# A nanobody against RlpA, edit by edit

The target is RlpA, a probable bacterial endolytic peptidoglycan transglycosylase: MTHPRSPGRATAVVALAAALAPSAALPARADGGGAPRSCIASWYGAPEEQLDGWPTASGEPFDPEAMTAASRDLPFGTRVRVTNAGTGDSVLVRINDRGPRDVRRCIDLTRGAFGEIAALRAGLLRVNLTPSLVR

The starting nanobody: QVQLQESGGGLVQAGGSLRLSCAASGYTFSFDTMGWYRQAPGKEREFVAAIFNDGGAYYADSVKGRFTISRDNAKNTVYLQMNSLKPEDTAVYYCAAQEPGTSDIFYWGQGTQVTVSS

In silico complex, binder last:
């Protein structure tokens, strides 16, 4: 059963339905302190892809300018600091999607998030991922 | 190679209904999500509706309550039932499909014209 990426319609959902497997279990809010993970980031949501509004894997509408990202394995809602390994610039993103498929990459940032830490034309970027600290 | 073929477009009077279909061929696995975009002359393409392989459906606000998306997973086909059509629904409707587990692999159909006359 693919989790019904159930609709972000607030709905109803859902939590009610005992299948009860919304990934509502955010990681413990104490995500702090994990060691940085070095890997390759890419980005998606170029204007010509025209993905605005398409539901991400978590069910929320894709917004290419939001500070969100795709990950194969991090729980939806996880916050990750993505740091450009070459410059030290960073952006905080929230995981709301799945991918990228190519295992040589670890995270696919929205256009807006990638643009905060590198020129979009770079396409790929060596980054360090740091789990969000609890607030 | 994956190909998406839309059908069911045409001319209809305001208040009428149409049902669009999109069949995927040339694939080796089921798509995770299938759906529809539309583009009116002079406008950017906009999201209409999408449905996950488990039946979860999503709609743009402008079509909620009037359009219903459904899919037949055995045929890898998605349908869009469009009721209470308005002239502003006039557009080319494009089918889209996304490979499982990826943020970056999409397939698009060629489009089918829907024209709603007043």
């Amino acid at each position: 059963m693919t989790h019904p990426r159930s609709p972000g319609r607030a709905t109803a959902v859902v939590a009610l339905a005992a299948a009860l497997a919304p990934s509502a279990a955010l990681p413990a809010r104490a995500d702090g302190g994990g060691a940085p993970r070095s890997c390759i980031a890419s980005w998606y949501g170029a204007p010509e892809e025209q993905l605005d509004g398409w539901p991400t894997a978590s069910g929320e509408p894709f917004d290419p300018e939001a500070m969100t990202a795709a990950s194969r394995d991090l729980p939806f809602g996880t916050r990750v600091r993505v740091t450009n390994a070459g410059t030290g610039d960073s952006v905080l993103v929230r995981i709301n999607d799945r991918g990228p498929r190519d295992v040589r990459r670890c995270i696919d940032l929205t256009r807006g998030a990638f643009g905060e830490i590198a020129a979009l034309r770079a396409g790929l970027l060596r980054v360090n991922l740091t789990p969000s600290l609890v607030r | 190679q994956v190909q998406l073929q839309e059908s069911g477009g045409g001319l209809v009077q305001a208040g009428g209904s149409l049902r669009l279909s999109c069949a995927a061929s040339g694939y080796t696995f089921s798509f995770d999500t299938m759906g529809w975009y539309r583009q009116a002359p002079g406008k950017e393409r906009e999201f209409v509706a999408a449905i996950f392989n488990d039946g979860g459906a999503y709609y743009a606000d402008s079509v909620k309550g009037r359009f219903t998306i459904s899919r037949d997973n055995a045929k890898n086909t998605v349908y869009l039932q469009m009721n209470s059509l308005k002239p502003e629904d006039t557009a080319v409707y494009y089918c889209a499909a996304q490979e499982p587990g990826t943020s970056d692999i999409f397939y698009w159909g060629q489009g089918t014209q829907v024209t709603v006359s007043s």

The site is mostly loops. Binder framework and CDR side chains surround target Leu51, Trp54 and Pro55, while CDR3 reaches target Tyr44, Arg98, Arg101 and Asp108. Numbering is sequential along each chain, and edits always name binder residues. All structures and outcomes here are computed, not measured. Each mutant is built on and compared with the baseline, the best design so far.

## Around target Trp54 and CDR3

What do Thr33Val, Asp54Thr and Ala96Pro do to the starting design?

Result: Predicted binding is greatly reduced. Binder Thr33 (CDR1) and Ala96 (CDR3) normally lie against target Trp54, while Asp54 (CDR2) has no lasting partner. The mutant cannot be placed reliably, but proline may distort the base of CDR3.

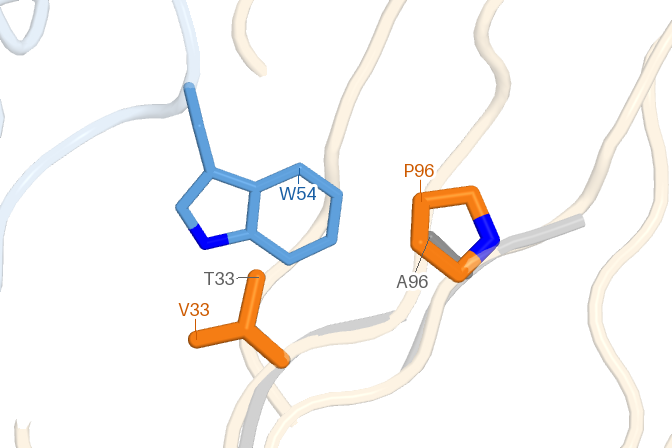
Thr33Val and Ala96Pro on the baseline pose near target Trp54, with old side chains gray, new ones orange and target residues blue. Only one of the repeated predictions is pictured each time, with dashes for its possible hydrogen bonds; the description keeps to bonds found in a majority of the models.

How does Thr102Ser in CDR3 fare?

Result: It is predicted to stabilize the complex and joins the baseline. Both side chains only graze target Arg98, Gly99 and Arg101, so contacts do not explain the benefit of losing a methyl group.

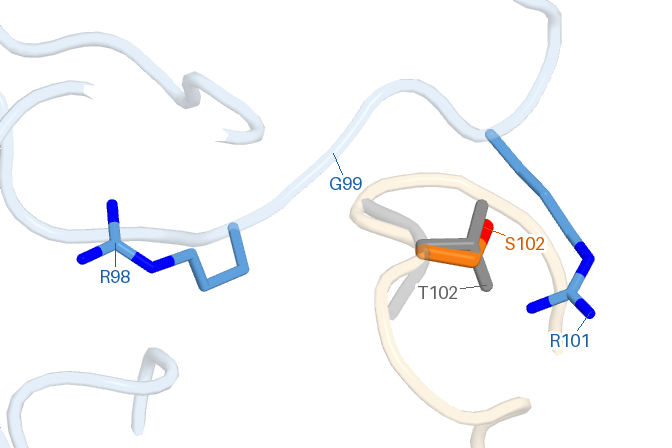
Thr102Ser beside target Arg98, Gly99 and Arg101.

What follows from Gln98Trp and Phe106Ile, both in CDR3?

Result: The mutant is expected to be a much weaker binder. In the baseline, binder Gln98 hydrogen-bonds to target Trp54, and Phe106 rests on target Leu51 and Trp54. No dependable pose emerges, and a second bulky indole may crowd this spot.

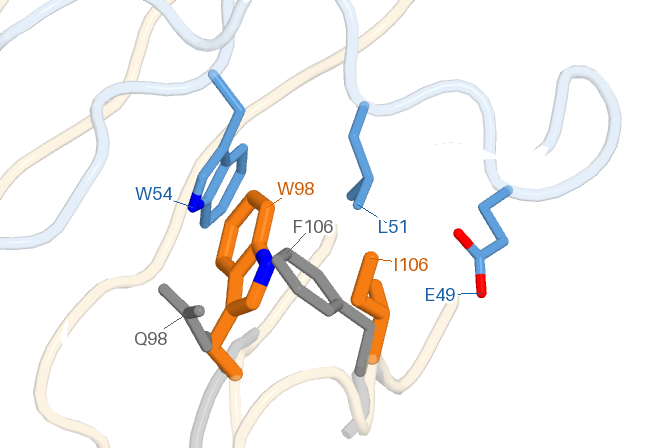
Gln98Trp and Phe106Ile on the baseline pose, with target Glu49, Leu51 and Trp54.

What about Thr33Ser, Asp104Glu and Phe106Trp?

Result: The set is computed to be unfavorable. Binder Ser33 gains a hydrogen bond to target Trp54, and positions 104 and 106 keep their partners. However, binder Gln98 loses its bond to that tryptophan, and a backbone bond to target Arg101 passes from binder Pro100 to Gly101. These exchanges may not break even.

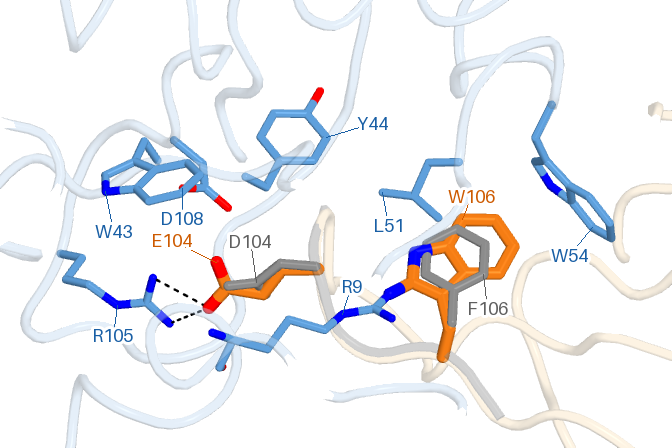
Asp104Glu and Phe106Trp near target Leu51, Trp54, Arg105 and Asp108, with the old binder laid onto the new pose.

How do Phe52Leu in CDR2 and Asp104Ala in CDR3 compare?

Result: Predicted binding is essentially unchanged, so the baseline stays. Binder Leu52 keeps target Pro55 but loses Ala57, and binder Ser103 stops packing against target Asp108. Ala104 gives up a salt bridge to target Arg105 but escapes the like charge of Asp108, which may compensate.

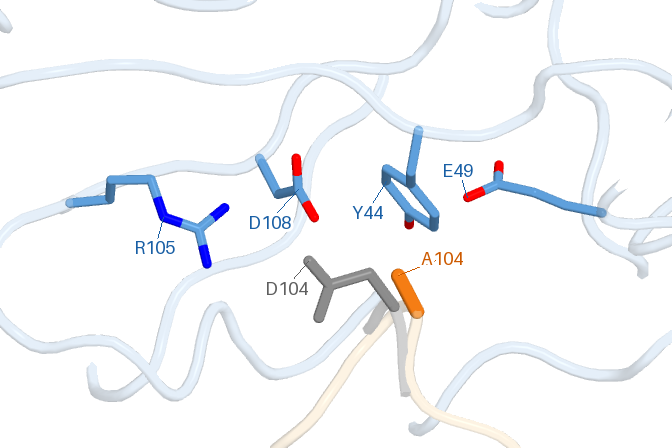
Asp104Ala among target Tyr44, Glu49, Arg105 and Asp108.

## Binder position 103 and its surroundings

What happens with Ser102Gln, Ser103Phe and Phe106His?

Result: They are predicted to destabilize the complex severely. Binder Ser103 normally nestles against target Tyr44 and Asp108, hydrogen-bonding to Asp108 and the Arg98 backbone. The mutant's placement is uncertain. Phenylalanine may be too large there, and histidine may suit the hydrophobic patch at 106 poorly.

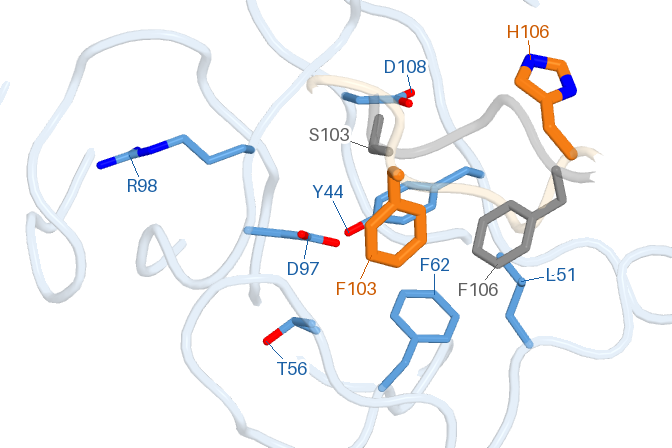
Ser103Phe and Phe106His on the baseline pose, near target Tyr44, Leu51, Arg98 and Asp108.

And with Gly35Ile in CDR1 plus Ser103Asn?

Result: Much weaker binding is expected. Binder Gly35 just brushes target Trp54, so isoleucine may take space the ring needs, while asparagine may overfill the Ser103 niche. Without a trustworthy pose, either remains possible.

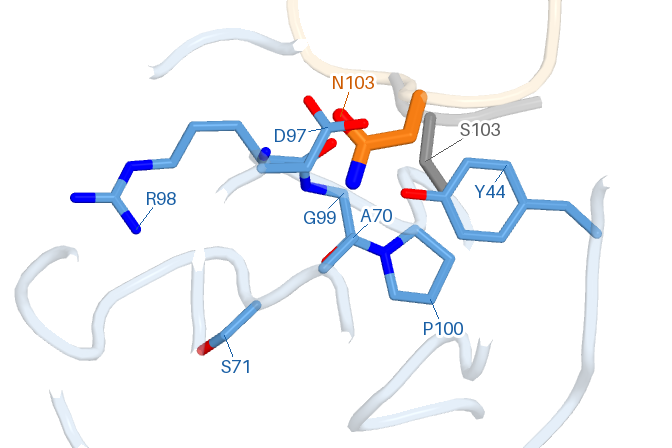
Ser103Asn on the baseline pose, near target Tyr44, Ala70, Arg98 and Gly99.

What is the effect of Thr33Val, Gly56Ser and Phe106Leu?

Result: The combination is computed to be strongly unfavorable. Binder Val33 and Leu106 keep their hydrophobic partners, and Ser56 in CDR2 stays clear of the target. CDR3 gains packing on target Tyr44, Trp54 and Arg101, but loses packing on Asp108 and the Arg105 salt bridge. These shifts hardly explain so large a drop.

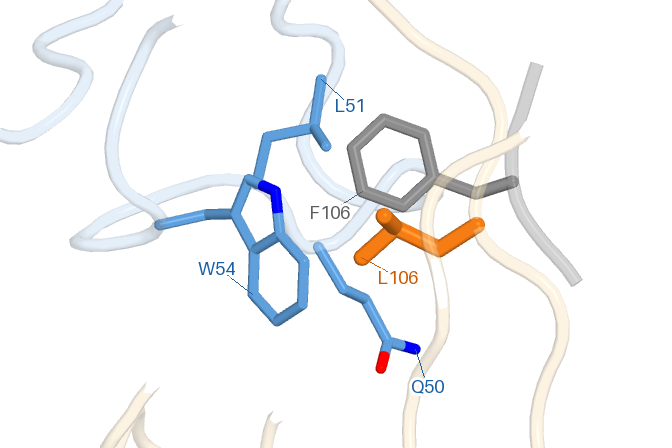
Phe106Leu beside target Gln50, Leu51 and Trp54.

How do Gly101Thr and Phe106Trp fare?

Result: Predicted binding falls sharply. Binder Gly101 normally skims the target loop from Arg98 to Arg101, and the mutant finds no convincing pose. Branched threonine may restrict CDR3, or tryptophan may crowd target Leu51 and Trp54.

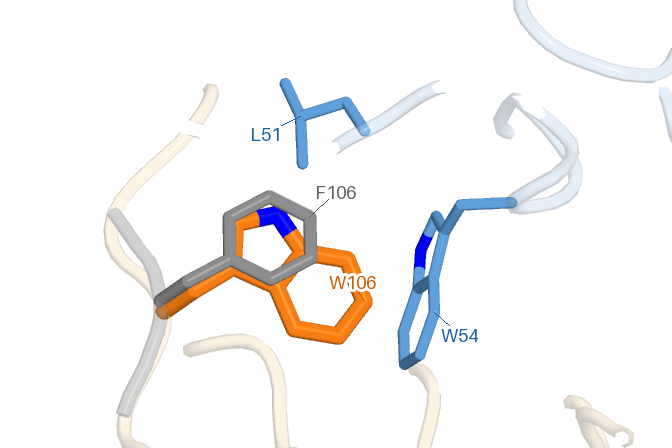
Phe106Trp on the baseline pose, with target Leu51 and Trp54.

What do Gln98Arg and Ser103Glu bring?

Result: This pair is predicted to be highly destabilizing. Both edits put long, charged side chains in place of neutral hydrogen-bond partners. The binding mode is unresolved, but arginine may fit poorly by target Trp54, and glutamate could repel target Asp108.

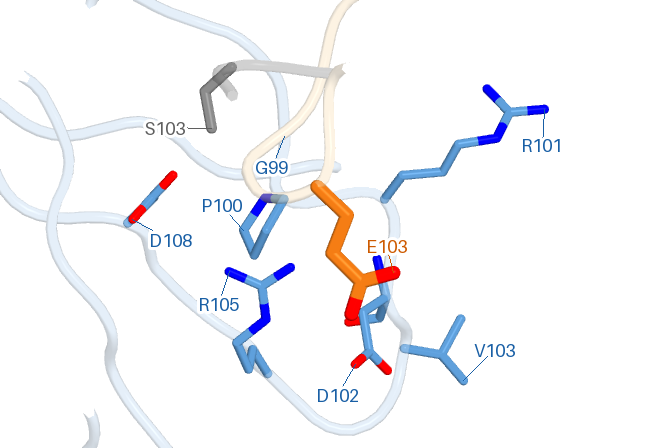
Ser103Glu on the baseline pose, near target Arg101, Arg105 and Asp108.

What comes of Ser103Pro, Asp104Gly and Phe106Leu?

Result: Predicted binding is improved, and all three edits carry forward. Binder Pro103 keeps target Tyr44 but gives up serine's hydrogen bonds, Gly104 sheds both the salt bridge and the charge repulsion, and Leu106 still covers target Leu51 and Trp54.

The pose shifts: binder Tyr37 bonds to the backbone of target Asp52, binder Gln98 packs against target Trp54, and binder Gly101 pairs backbones with target Arg101. Rigid proline beside flexible glycine may reshape CDR3 helpfully, though no edit is isolated.

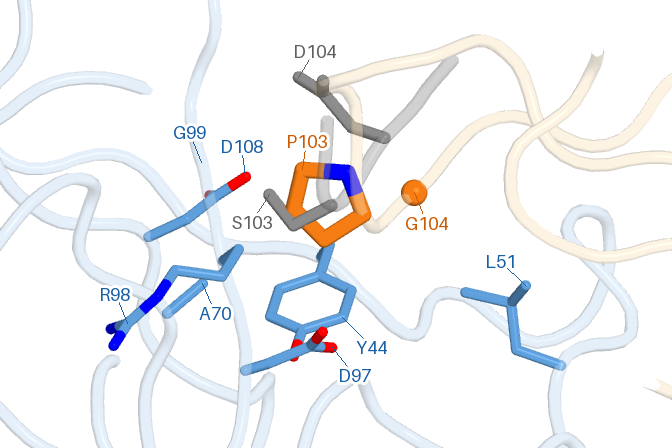
Ser103Pro and Asp104Gly near target Tyr44, Leu51, Arg98 and Asp108.

## The target's arginines and the interface rim

How do Phe31Leu in CDR1 and Gly101Phe in CDR3 affect the complex?

Result: The mutant is expected to be a stronger binder and becomes the baseline. Binder position 31 stays off the target. Phe101 retains the backbone bond and adds packing on target Arg72, Arg98 and Gly99, a plausible source of the gain because aromatic rings pair well with arginine. As the pose adjusts, binder Phe29 and Ser102 engage target Arg101, and Pro103 reaches target Gly99.

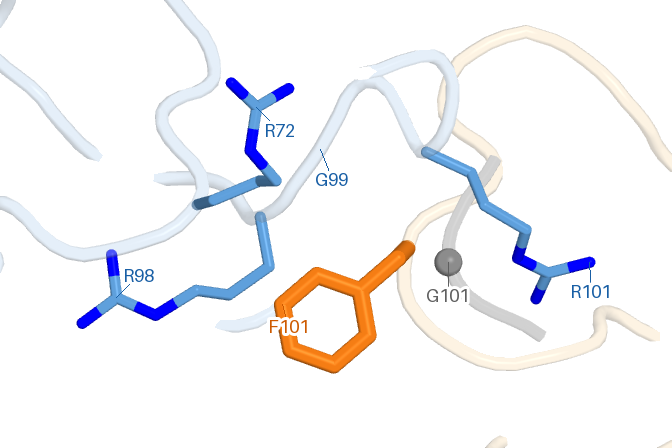
Gly101Phe among target Arg72, Arg98, Gly99 and Arg101.

What does Ile105Glu in CDR3 do?

Result: Predicted binding stays about the same, and the edit is not kept. Neither side chain holds a target contact, which probably explains the indifference to charge.

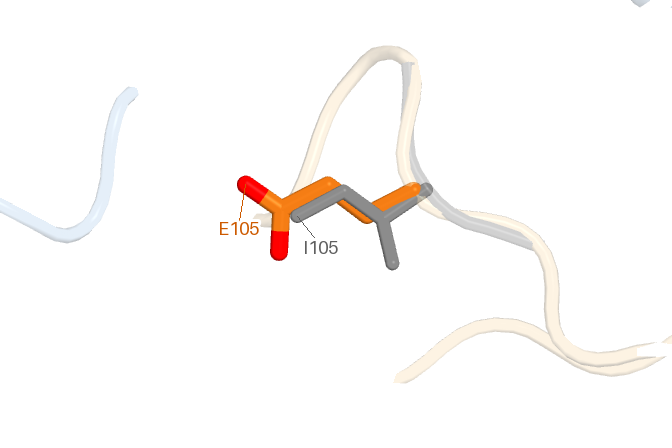
Ile105Glu, with no target residue near enough to draw.

What about Asp32Leu in CDR1 with Asn53Ser and Gly56Ala in CDR2?

Result: The trio is computed to be favorable and enters the baseline. None of these positions touches the target steadily, before or after, and binder Phe29 loses its packing on target Arg101. The contacts leave the gain unexplained.

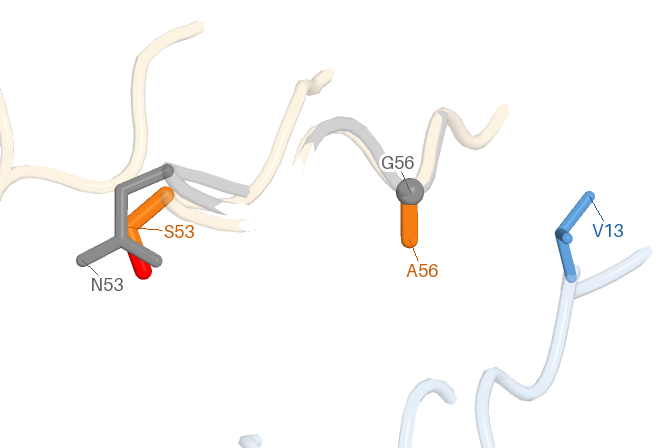
Asn53Ser and Gly56Ala with target Val13, the old binder laid onto the new pose.

How do Tyr58Ile in CDR2 and Pro103Asp fare?

Result: Predicted binding is reduced. Binder Ile58 scarcely reaches target Pro55 and Gly59, which tyrosine covered. Asp103 leaves proline's seat on target Tyr44, Ala70, Gly99 and Asp108 to form salt bridges with target Arg101 and Arg105. In the shifted pose, binder Ala50 loses target Trp54 and Phe101 loses target Arg72. The new polar contacts apparently do not repay the lost packing.

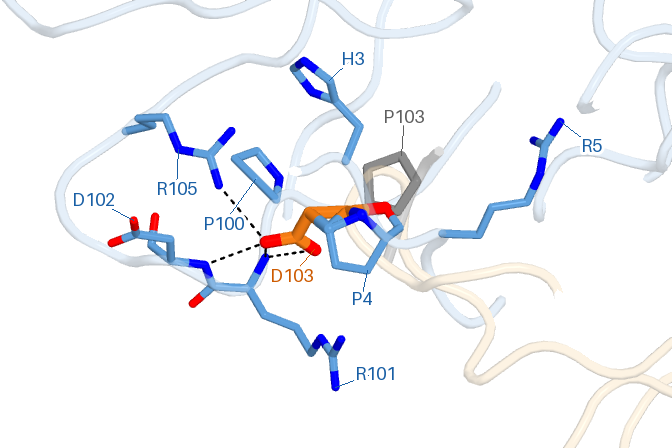
Pro103Asp near target Pro100, Arg101, Asp102 and Arg105.

What happens with Gly35Asn, Tyr58Ile and Pro103Gln?

Result: A far weaker binder is expected. The edits add bulk beside target Trp54, remove a ring from target Pro55 and replace the compact proline against target Tyr44. No reliable pose shows which matters most.

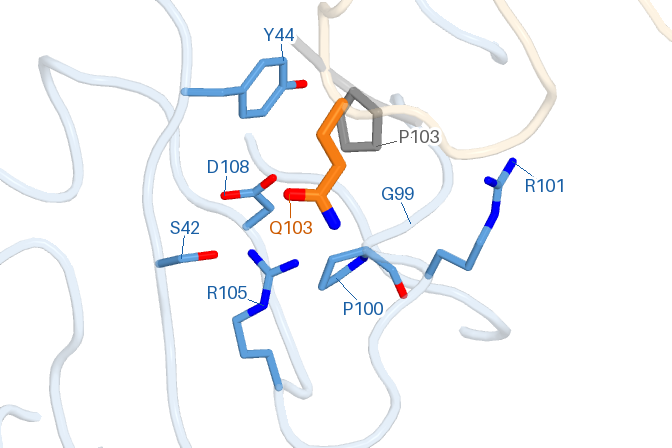
Pro103Gln on the baseline pose, near target Tyr44, Gly99, Pro100 and Asp108.

## The whole interface

The best design carries Phe31Leu, Asp32Leu, Asn53Ser, Gly56Ala, Gly101Phe, Thr102Ser, Ser103Pro, Asp104Gly and Phe106Leu. It is predicted to bind far better than the start, with a confidently modelled interface.

Its sequence: QVQLQESGGGLVQAGGSLRLSCAASGYTFSLLTMGWYRQAPGKEREFVAAIFSDGAAYYADSVKGRFTISRDNAKNTVYLQMNSLKPEDTAVYYCAAQEPFSPGILYWGQGTQVTVSS

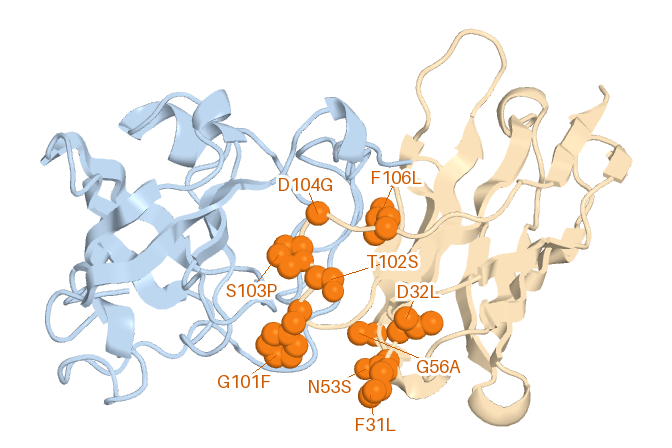
The final complex, with the target pale blue, the binder pale orange and side chains that differ from the start as orange spheres.

The predictions favor a snug, mostly hydrophobic enclosure for target Trp54: small binder residues at 33, 35, 50 and 96, framework Tyr37 and Phe47, hydrogen-bonding Gln98, and leucine or phenylalanine at 106. Binder Phe52 and Tyr58 cover the neighboring target Pro55.

In CDR3, they favor an aromatic ring at 101 against target Arg72 and Arg98, serine at 102, and compact proline at 103 against target Tyr44, followed by glycine. Binder Glu99 and the CDR3 backbone hold target Arg101, whereas the salt bridge to target Arg105 appears dispensable.

They argue against added bulk at binder positions 35, 96 and 98, tryptophan at 106, and larger or charged side chains at 103. Those edits all came in combinations, so each warning is an inference.